# Shaping a minibinder against very short patch repair protein

Very short patch repair protein is a bacterial endonuclease that nicks DNA at T:G mismatches. The site addressed here combines an aromatic patch, a long loop rich in polar residues, and a pair of helical isoleucines.

Target sequence: MSRIQSKNTTPEKTVRSLLHQMGYRFRLHRKKLSGKPDIILPKYKSVVFVHGCFWHRHKNCKDATTPKSNTAFWKKKFKLNVERDKKNQKELHRQGWKLIIIWQCEIIDLQRLALKLKRKLII

Starting binder, 72 residues: SEPSVEEVVSEILEELAPYEPPEIVDKFTARLEEKVGIGVEDPRFEEFMDEFIRQLNELRFRRYLEEFLERQ

Modelled complex:
Amino acid sequence: MSRIQSKNTTPEKTVRSLLHQMGYRFRLHRKKLSGKPDIILPKYKSVVFVHGCFWHRHKNCKDATTPKSNTAFWKKKFKLNVERDKKNQKELHRQGWKLIIIWQCEIIDLQRLALKLKRKLII
Amino acid sequence: SEPSVEEVVSEILEELAPYEPPEIVDKFTARLEEKVGIGVEDPRFEEFMDEFIRQLNELRFRRYLEEFLERQ
């Protein structure tokens, strides 16, 4: 196994583990939800997306650089990704879901992440 | 037989990642084309780029976690 294939920790698994440690119940899949959220917490009518900063264009983030070559390709690709995210978020809001976006860069500070989750997960 | 997307990306990332150069995405794109002939217009380009971003983020996350544990 290469060192790149580590299965010990992913951003999604880290958020899931933190939620479990905090005592939240959640599900990992629900077929009919727009955007296929990474985590669903029905008690709180909330869904969690764990967004990679590069593809989802986290503003003012060092991990969300804009390539300087092939700029027309990247502009089109990023626009499509952002538009898809907006469409999915609007549909989920229409269905009454609260959305919690966790950027991958936020996961390095678990104490701050826990506070964010506690603040957002209210009945 | 032929190396997987994961293996190609891993090799390129190991070449780039020790110092995370400026414009690492542009450098990956150039190296991918050199090694396997896949440019941005190739239908497989996004598959390789998705894997590269995944591995890069995992490496960054692992580095941050190691630094956090060292401070404990």

All structures and binding effects below are computed, and only experiments could confirm them. Substitutions always belong to the binder. Each mutant is made from and compared with the current lead, initially the starting binder.

## The binder's helices and the aromatic patch

What does p.Glu6Lys + p.Arg54Leu do?

Result: The mutant is predicted to bind far more weakly. Neither original residue, in helices 1 and 3 respectively, touches the target consistently. The mutant cannot be placed reliably, so contacts do not explain the loss.

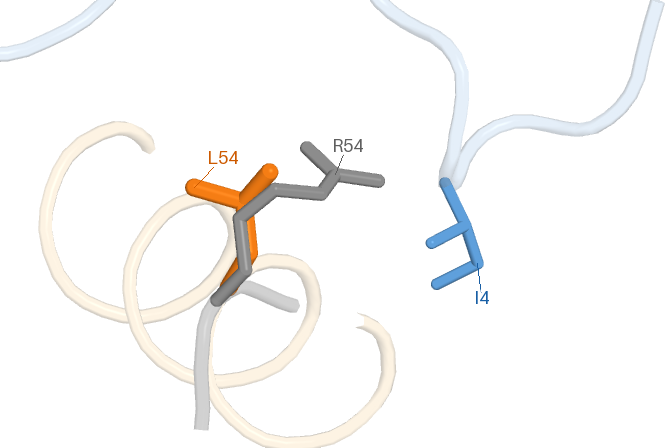
p.Arg54Leu near target Ile4, overlaid on the earlier pose, with the old side chain gray, the new one orange and the target blue. Throughout, dashed lines are the polar contacts of just the one model drawn; a bond that most other predictions lack is treated as absent in the text.

How does p.Val40Leu + p.Ile53Thr fare?

Result: It is predicted to be very harmful. Binder loop residue 40 still meets target Asn70 and Phe73. In helix 3, isoleucine lies against target Phe54 and Trp55, whereas threonine reaches only Trp55, and the binder shifts. A smaller, polar side chain probably covers these rings poorly.

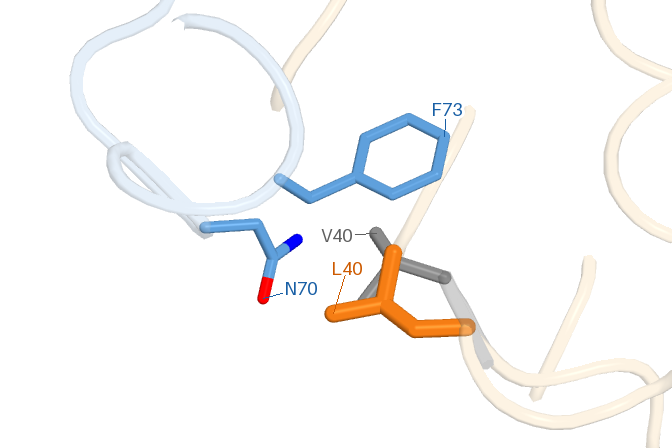
p.Val40Leu beside target Asn70 and Phe73.

## Along the target's long loop

What follows from p.Tyr64Arg + p.Phe68Lys?

Result: This mutant is predicted to bind more tightly and becomes the current lead. Near the end of helix 3, Arg64 trades tyrosine's hydrogen bond to target Lys62 for a salt bridge with target Asp63, which may outweigh the like charge of Lys62 nearby. Binder Lys68 adds packing against target Ile108 as the pose adjusts.

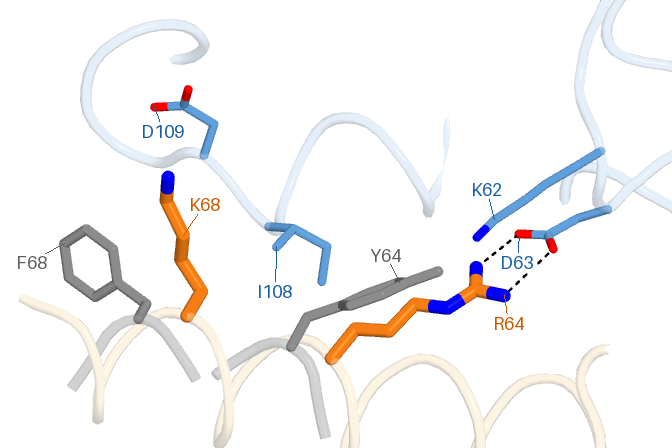
p.Tyr64Arg + p.Phe68Lys with target Lys62, Asp63, Ile108 and Asp109.

What is the effect of p.Asp26Thr + p.Ile53Trp?

Result: Weaker binding is predicted. In helix 2, Asp26 hydrogen-bonds to the backbone of target Lys68 and Ser69, but threonine only grazes that loop. The bulky Trp53 keeps target Phe54 while exchanging Trp55 for Asp63. Either change could be responsible.

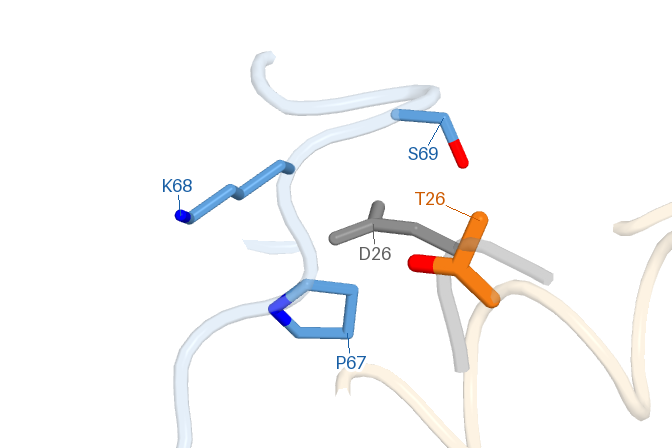
p.Asp26Thr beside target Pro67, Lys68 and Ser69.

And p.Asp26Gln + p.Ile53Asp, at the same positions?

Result: This pair is also predicted to be harmful. Gln26 rests on target Ser69 without aspartate's hydrogen bonds. Asp53 loses target Phe54 and sets a charge against Trp55, probably a poor match for an aromatic surface.

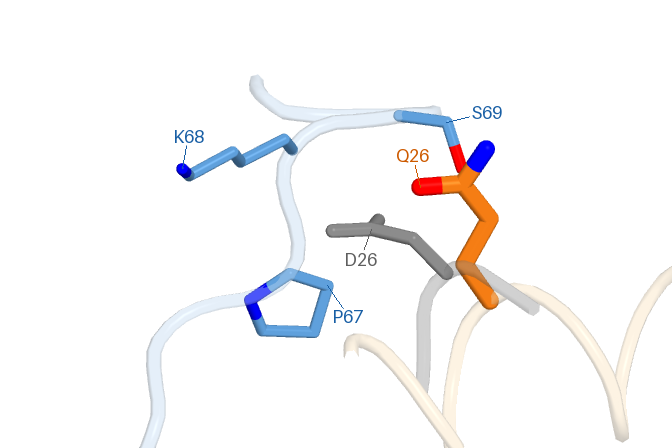
p.Asp26Gln beside target Pro67, Lys68 and Ser69.

## The face of helix 3

How does p.Arg60Lys + p.Phe61Ile compare?

Result: It is predicted to be harmless, without displacing the current lead. Lys60 preserves the salt bridge to target Asp63. Ile61 keeps target Ile107 and Ile108 but gives up Thr10, Pro11 and Gln104, suggesting that the ring's wider reach is dispensable here.

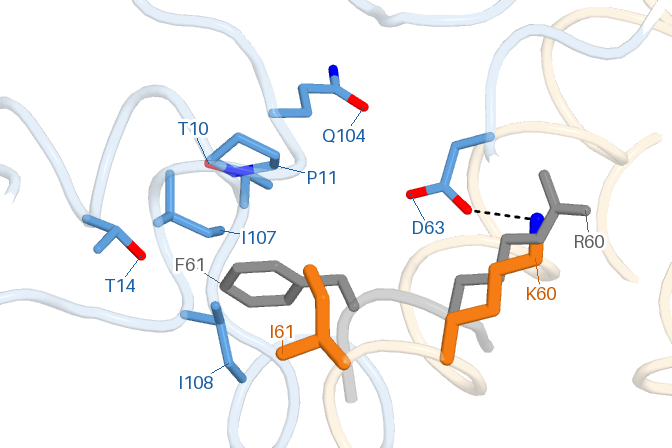
p.Arg60Lys + p.Phe61Ile with target Thr10, Pro11, Asp63, Gln104, Ile107 and Ile108.

What happens with p.Pro22Ser + p.Arg60Tyr?

Result: The pair is predicted to be helpful and is carried forward. Tyr60 gives up the salt bridge but still lies against target Asp63, reaches Phe54 and hydrogen-bonds to Thr65. A ring with a hydroxyl plausibly suits this border between aromatic and polar surfaces. In helix 2, Ser22 settles against target Thr65, which proline only brushes, and the shifted binder gains a hydrogen bond from its Thr29 to target Asn70.

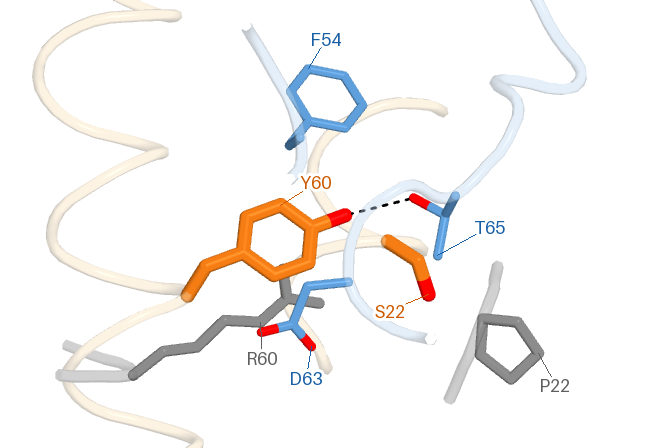
p.Pro22Ser + p.Arg60Tyr with target Phe54, Asp63 and Thr65.

What does p.Phe52Ile + p.Asn57His + p.Arg64Tyr do?

Result: The mutant is predicted to bind more weakly. Ile52 loses phenylalanine's contact with target Trp74, and Tyr64 replaces the salt bridge to target Asp63 with a hydrogen bond. His57 adds hydrogen bonds to target Glu12 and Gln104, apparently without compensating.

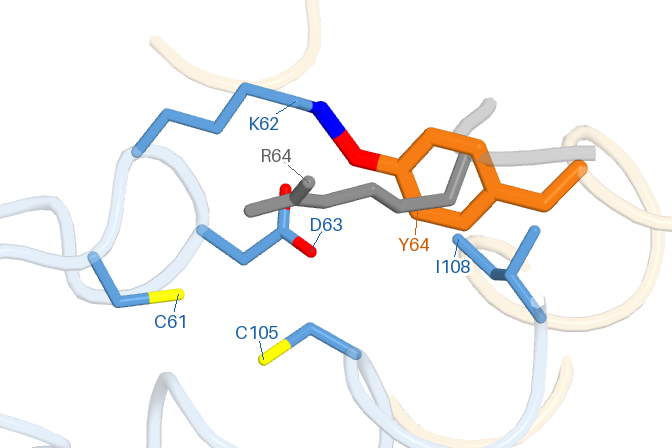
p.Arg64Tyr among target Cys61, Lys62, Asp63, Cys105 and Ile108.

How does p.Asn57Gln + p.Phe61His fare?

Result: Predicted binding is essentially unchanged, and the current lead stays. The longer Gln57 keeps the backbone hydrogen bond with target Gln104 and adds others to the backbone of target Phe54 and Trp55. His61 retains most of phenylalanine's neighbours but loses target Ile108. Extra hydrogen bonds need not bring a net gain.

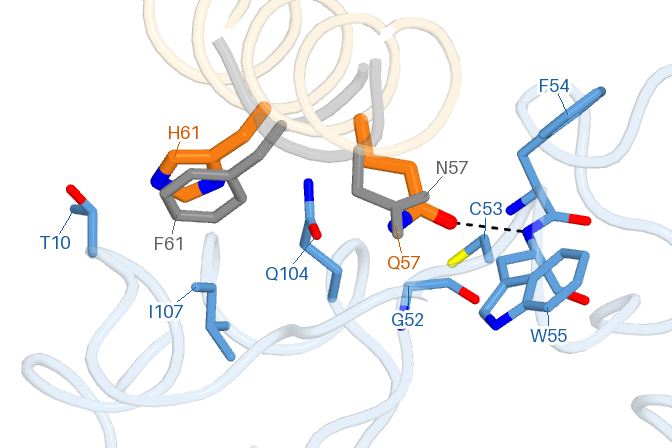
p.Asn57Gln + p.Phe61His with target Thr10, Gly52, Phe54, Trp55, Gln104 and Ile107.

What follows from p.Phe52Trp + p.Tyr60Arg + p.Lys68Gln?

Result: Much weaker binding is predicted. Trp52 loses target Trp74, while Arg60 regains the salt bridge to target Asp63 at the expense of Phe54 and Thr65. Gln68 only skims target Ile108, whose backbone lysine hydrogen-bonds to. The binder moves, and these losses along helix 3 probably add up.

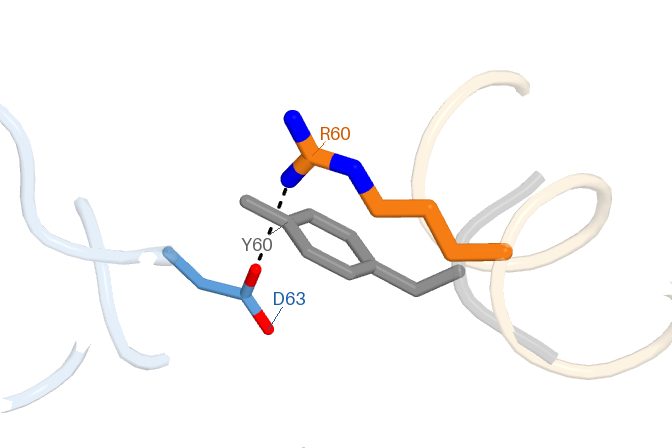
p.Tyr60Arg near target Asp63, with the old binder overlaid on the new pose.

What about p.Phe52Trp + p.Tyr60Ile?

Result: This combination is predicted to be harmful. Here Trp52 keeps target Trp74, which points suspicion toward Ile60. It lacks tyrosine's reach and hydroxyl, and loses both target Phe54 and the hydrogen bond to Thr65.

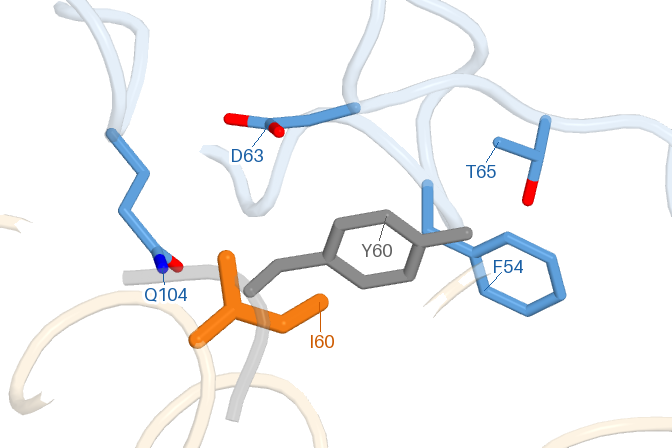
p.Tyr60Ile with target Phe54, Asp63, Thr65 and Gln104.

## Helices 2 and 3 across the site

How does p.Val25Ile + p.Tyr60Gln compare?

Result: It is predicted to be harmless, though it is not carried forward. Ile25 fits against target Phe54, Pro67 and Trp74 as valine does. Gln60 hydrogen-bonds to the backbone of target Asp63, perhaps making up for tyrosine's lost contacts.

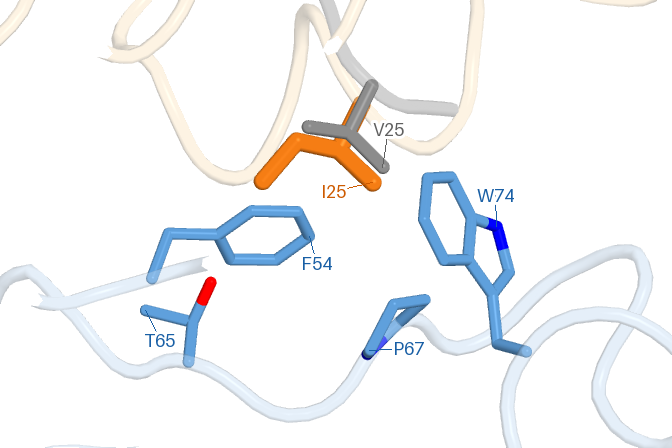
p.Val25Ile among target Phe54, Thr65, Pro67 and Trp74.

What is the effect of p.Thr29Asp + p.Tyr60Arg?

Result: The mutant is predicted to bind more weakly. Asp29 hydrogen-bonds to target Ser69 as well as Asn70, but binder Asp26 loses backbone hydrogen bonds with that serine, so the aspartates may compete. Arg60 holds target Asp63 and Thr65 but misses Phe54.

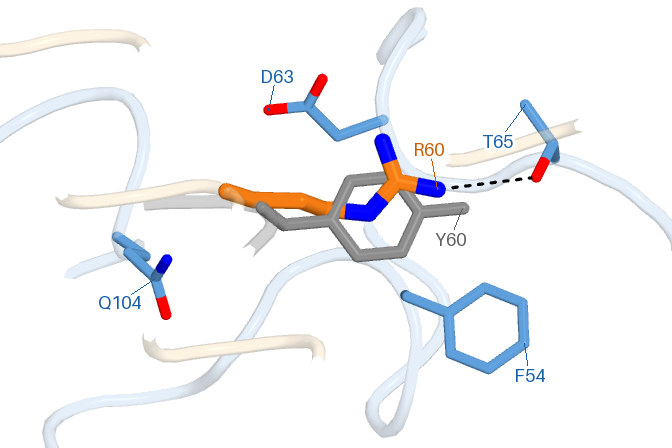
p.Tyr60Arg with target Phe54, Asp63, Thr65 and Gln104.

What happens with p.Asp26Gly + p.Arg54Lys?

Result: It is predicted to be very harmful. Gly26 loses the hydrogen bonds to target Lys68 and Ser69, and its flexibility may also loosen helix 2. Lys54 forfeits only a glancing contact with target Gln5, making glycine the likelier cause.

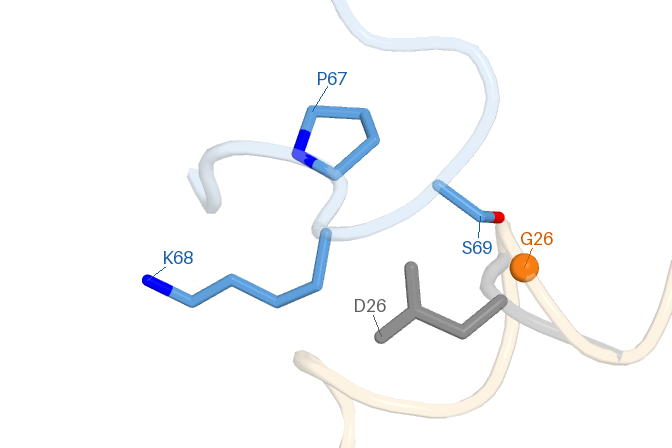
p.Asp26Gly beside target Pro67, Lys68 and Ser69.

How does p.Asp26His + p.Asp50Pro + p.Lys68Phe fare?

Result: Predicted binding is about the same, and the current lead stays. His26 lies against target Lys68 and Ser69 without hydrogen bonds. Pro50 loses the salt bridge to target Lys77, and Phe68 touches target Ile108 without bonding to its backbone. A salt bridge gained between binder Glu23 and target Lys68 may compensate, but the contacts do not fully explain this tolerance.

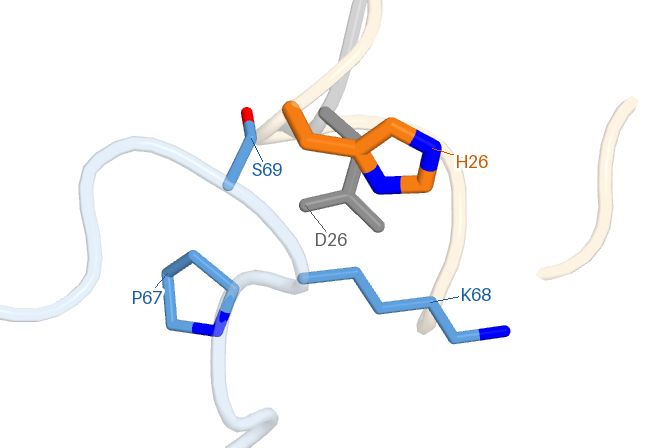
p.Asp26His beside target Pro67, Lys68 and Ser69.

What does p.Pro21Asn + p.Thr29Ala + p.Arg54Val do?

Result: This mutant is predicted to bind more tightly and becomes the current lead. Val54 makes a nonpolar contact with target Ile4, where arginine only grazes Gln5. Asn21 brushes target Asp63 and Thr65, and Ala29 gives up the hydrogen bond to target Asn70. Meanwhile, binder Asp26, Val40 and Glu46 regain target Pro67, Asn70 and Phe73, respectively. Better packing may explain the gain, although no substitution is isolated.

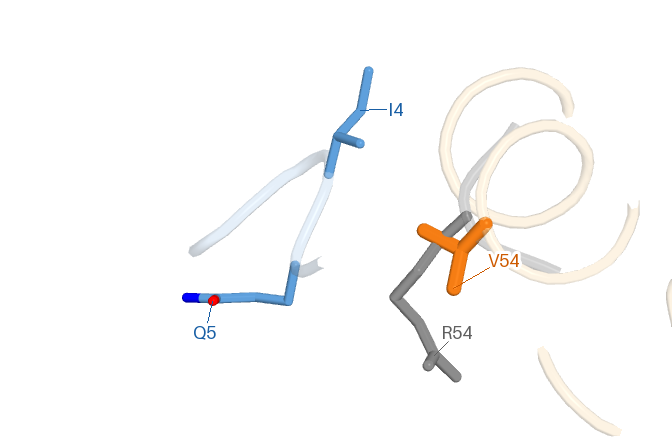
p.Arg54Val beside target Ile4 and Gln5.

## The whole interface

The best design carries p.Pro21Asn + p.Pro22Ser + p.Thr29Ala + p.Arg54Val + p.Arg60Tyr + p.Tyr64Arg + p.Phe68Lys, and is predicted to bind far more tightly than the starting binder.

Final sequence: SEPSVEEVVSEILEELAPYENSEIVDKFAARLEEKVGIGVEDPRFEEFMDEFIVQLNELYFRRRLEEKLERQ

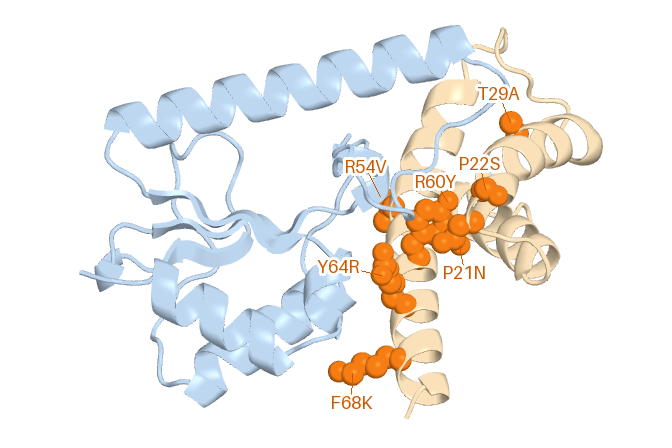
The final complex, with the target pale blue, the binder pale orange and side chains that differ from the start as orange spheres.

The predictions favor a hydrophobic centre, with binder Val25, Phe45, Met49, Phe52, Ile53 and Leu56 covering target Phe54, Trp55, Phe73 and Trp74. Beside it, binder Asp26 grips the backbone of the target's long loop. Binder position 60 appears to prefer an uncharged hydrogen-bonding side chain, either tyrosine or glutamine. At the edges, the favored binder offers Arg64 to target Asp63, Lys68 to target Ile108, and Val54 to target Ile4, while its position 61 tolerates several side chains against target Ile107.

Because the substitutions come in groups, each preference is an inference. The predictions argue against glycine, threonine or glutamine at binder position 26, isoleucine or tryptophan at 52, polar or oversized residues at 53, and arginine or isoleucine at 60.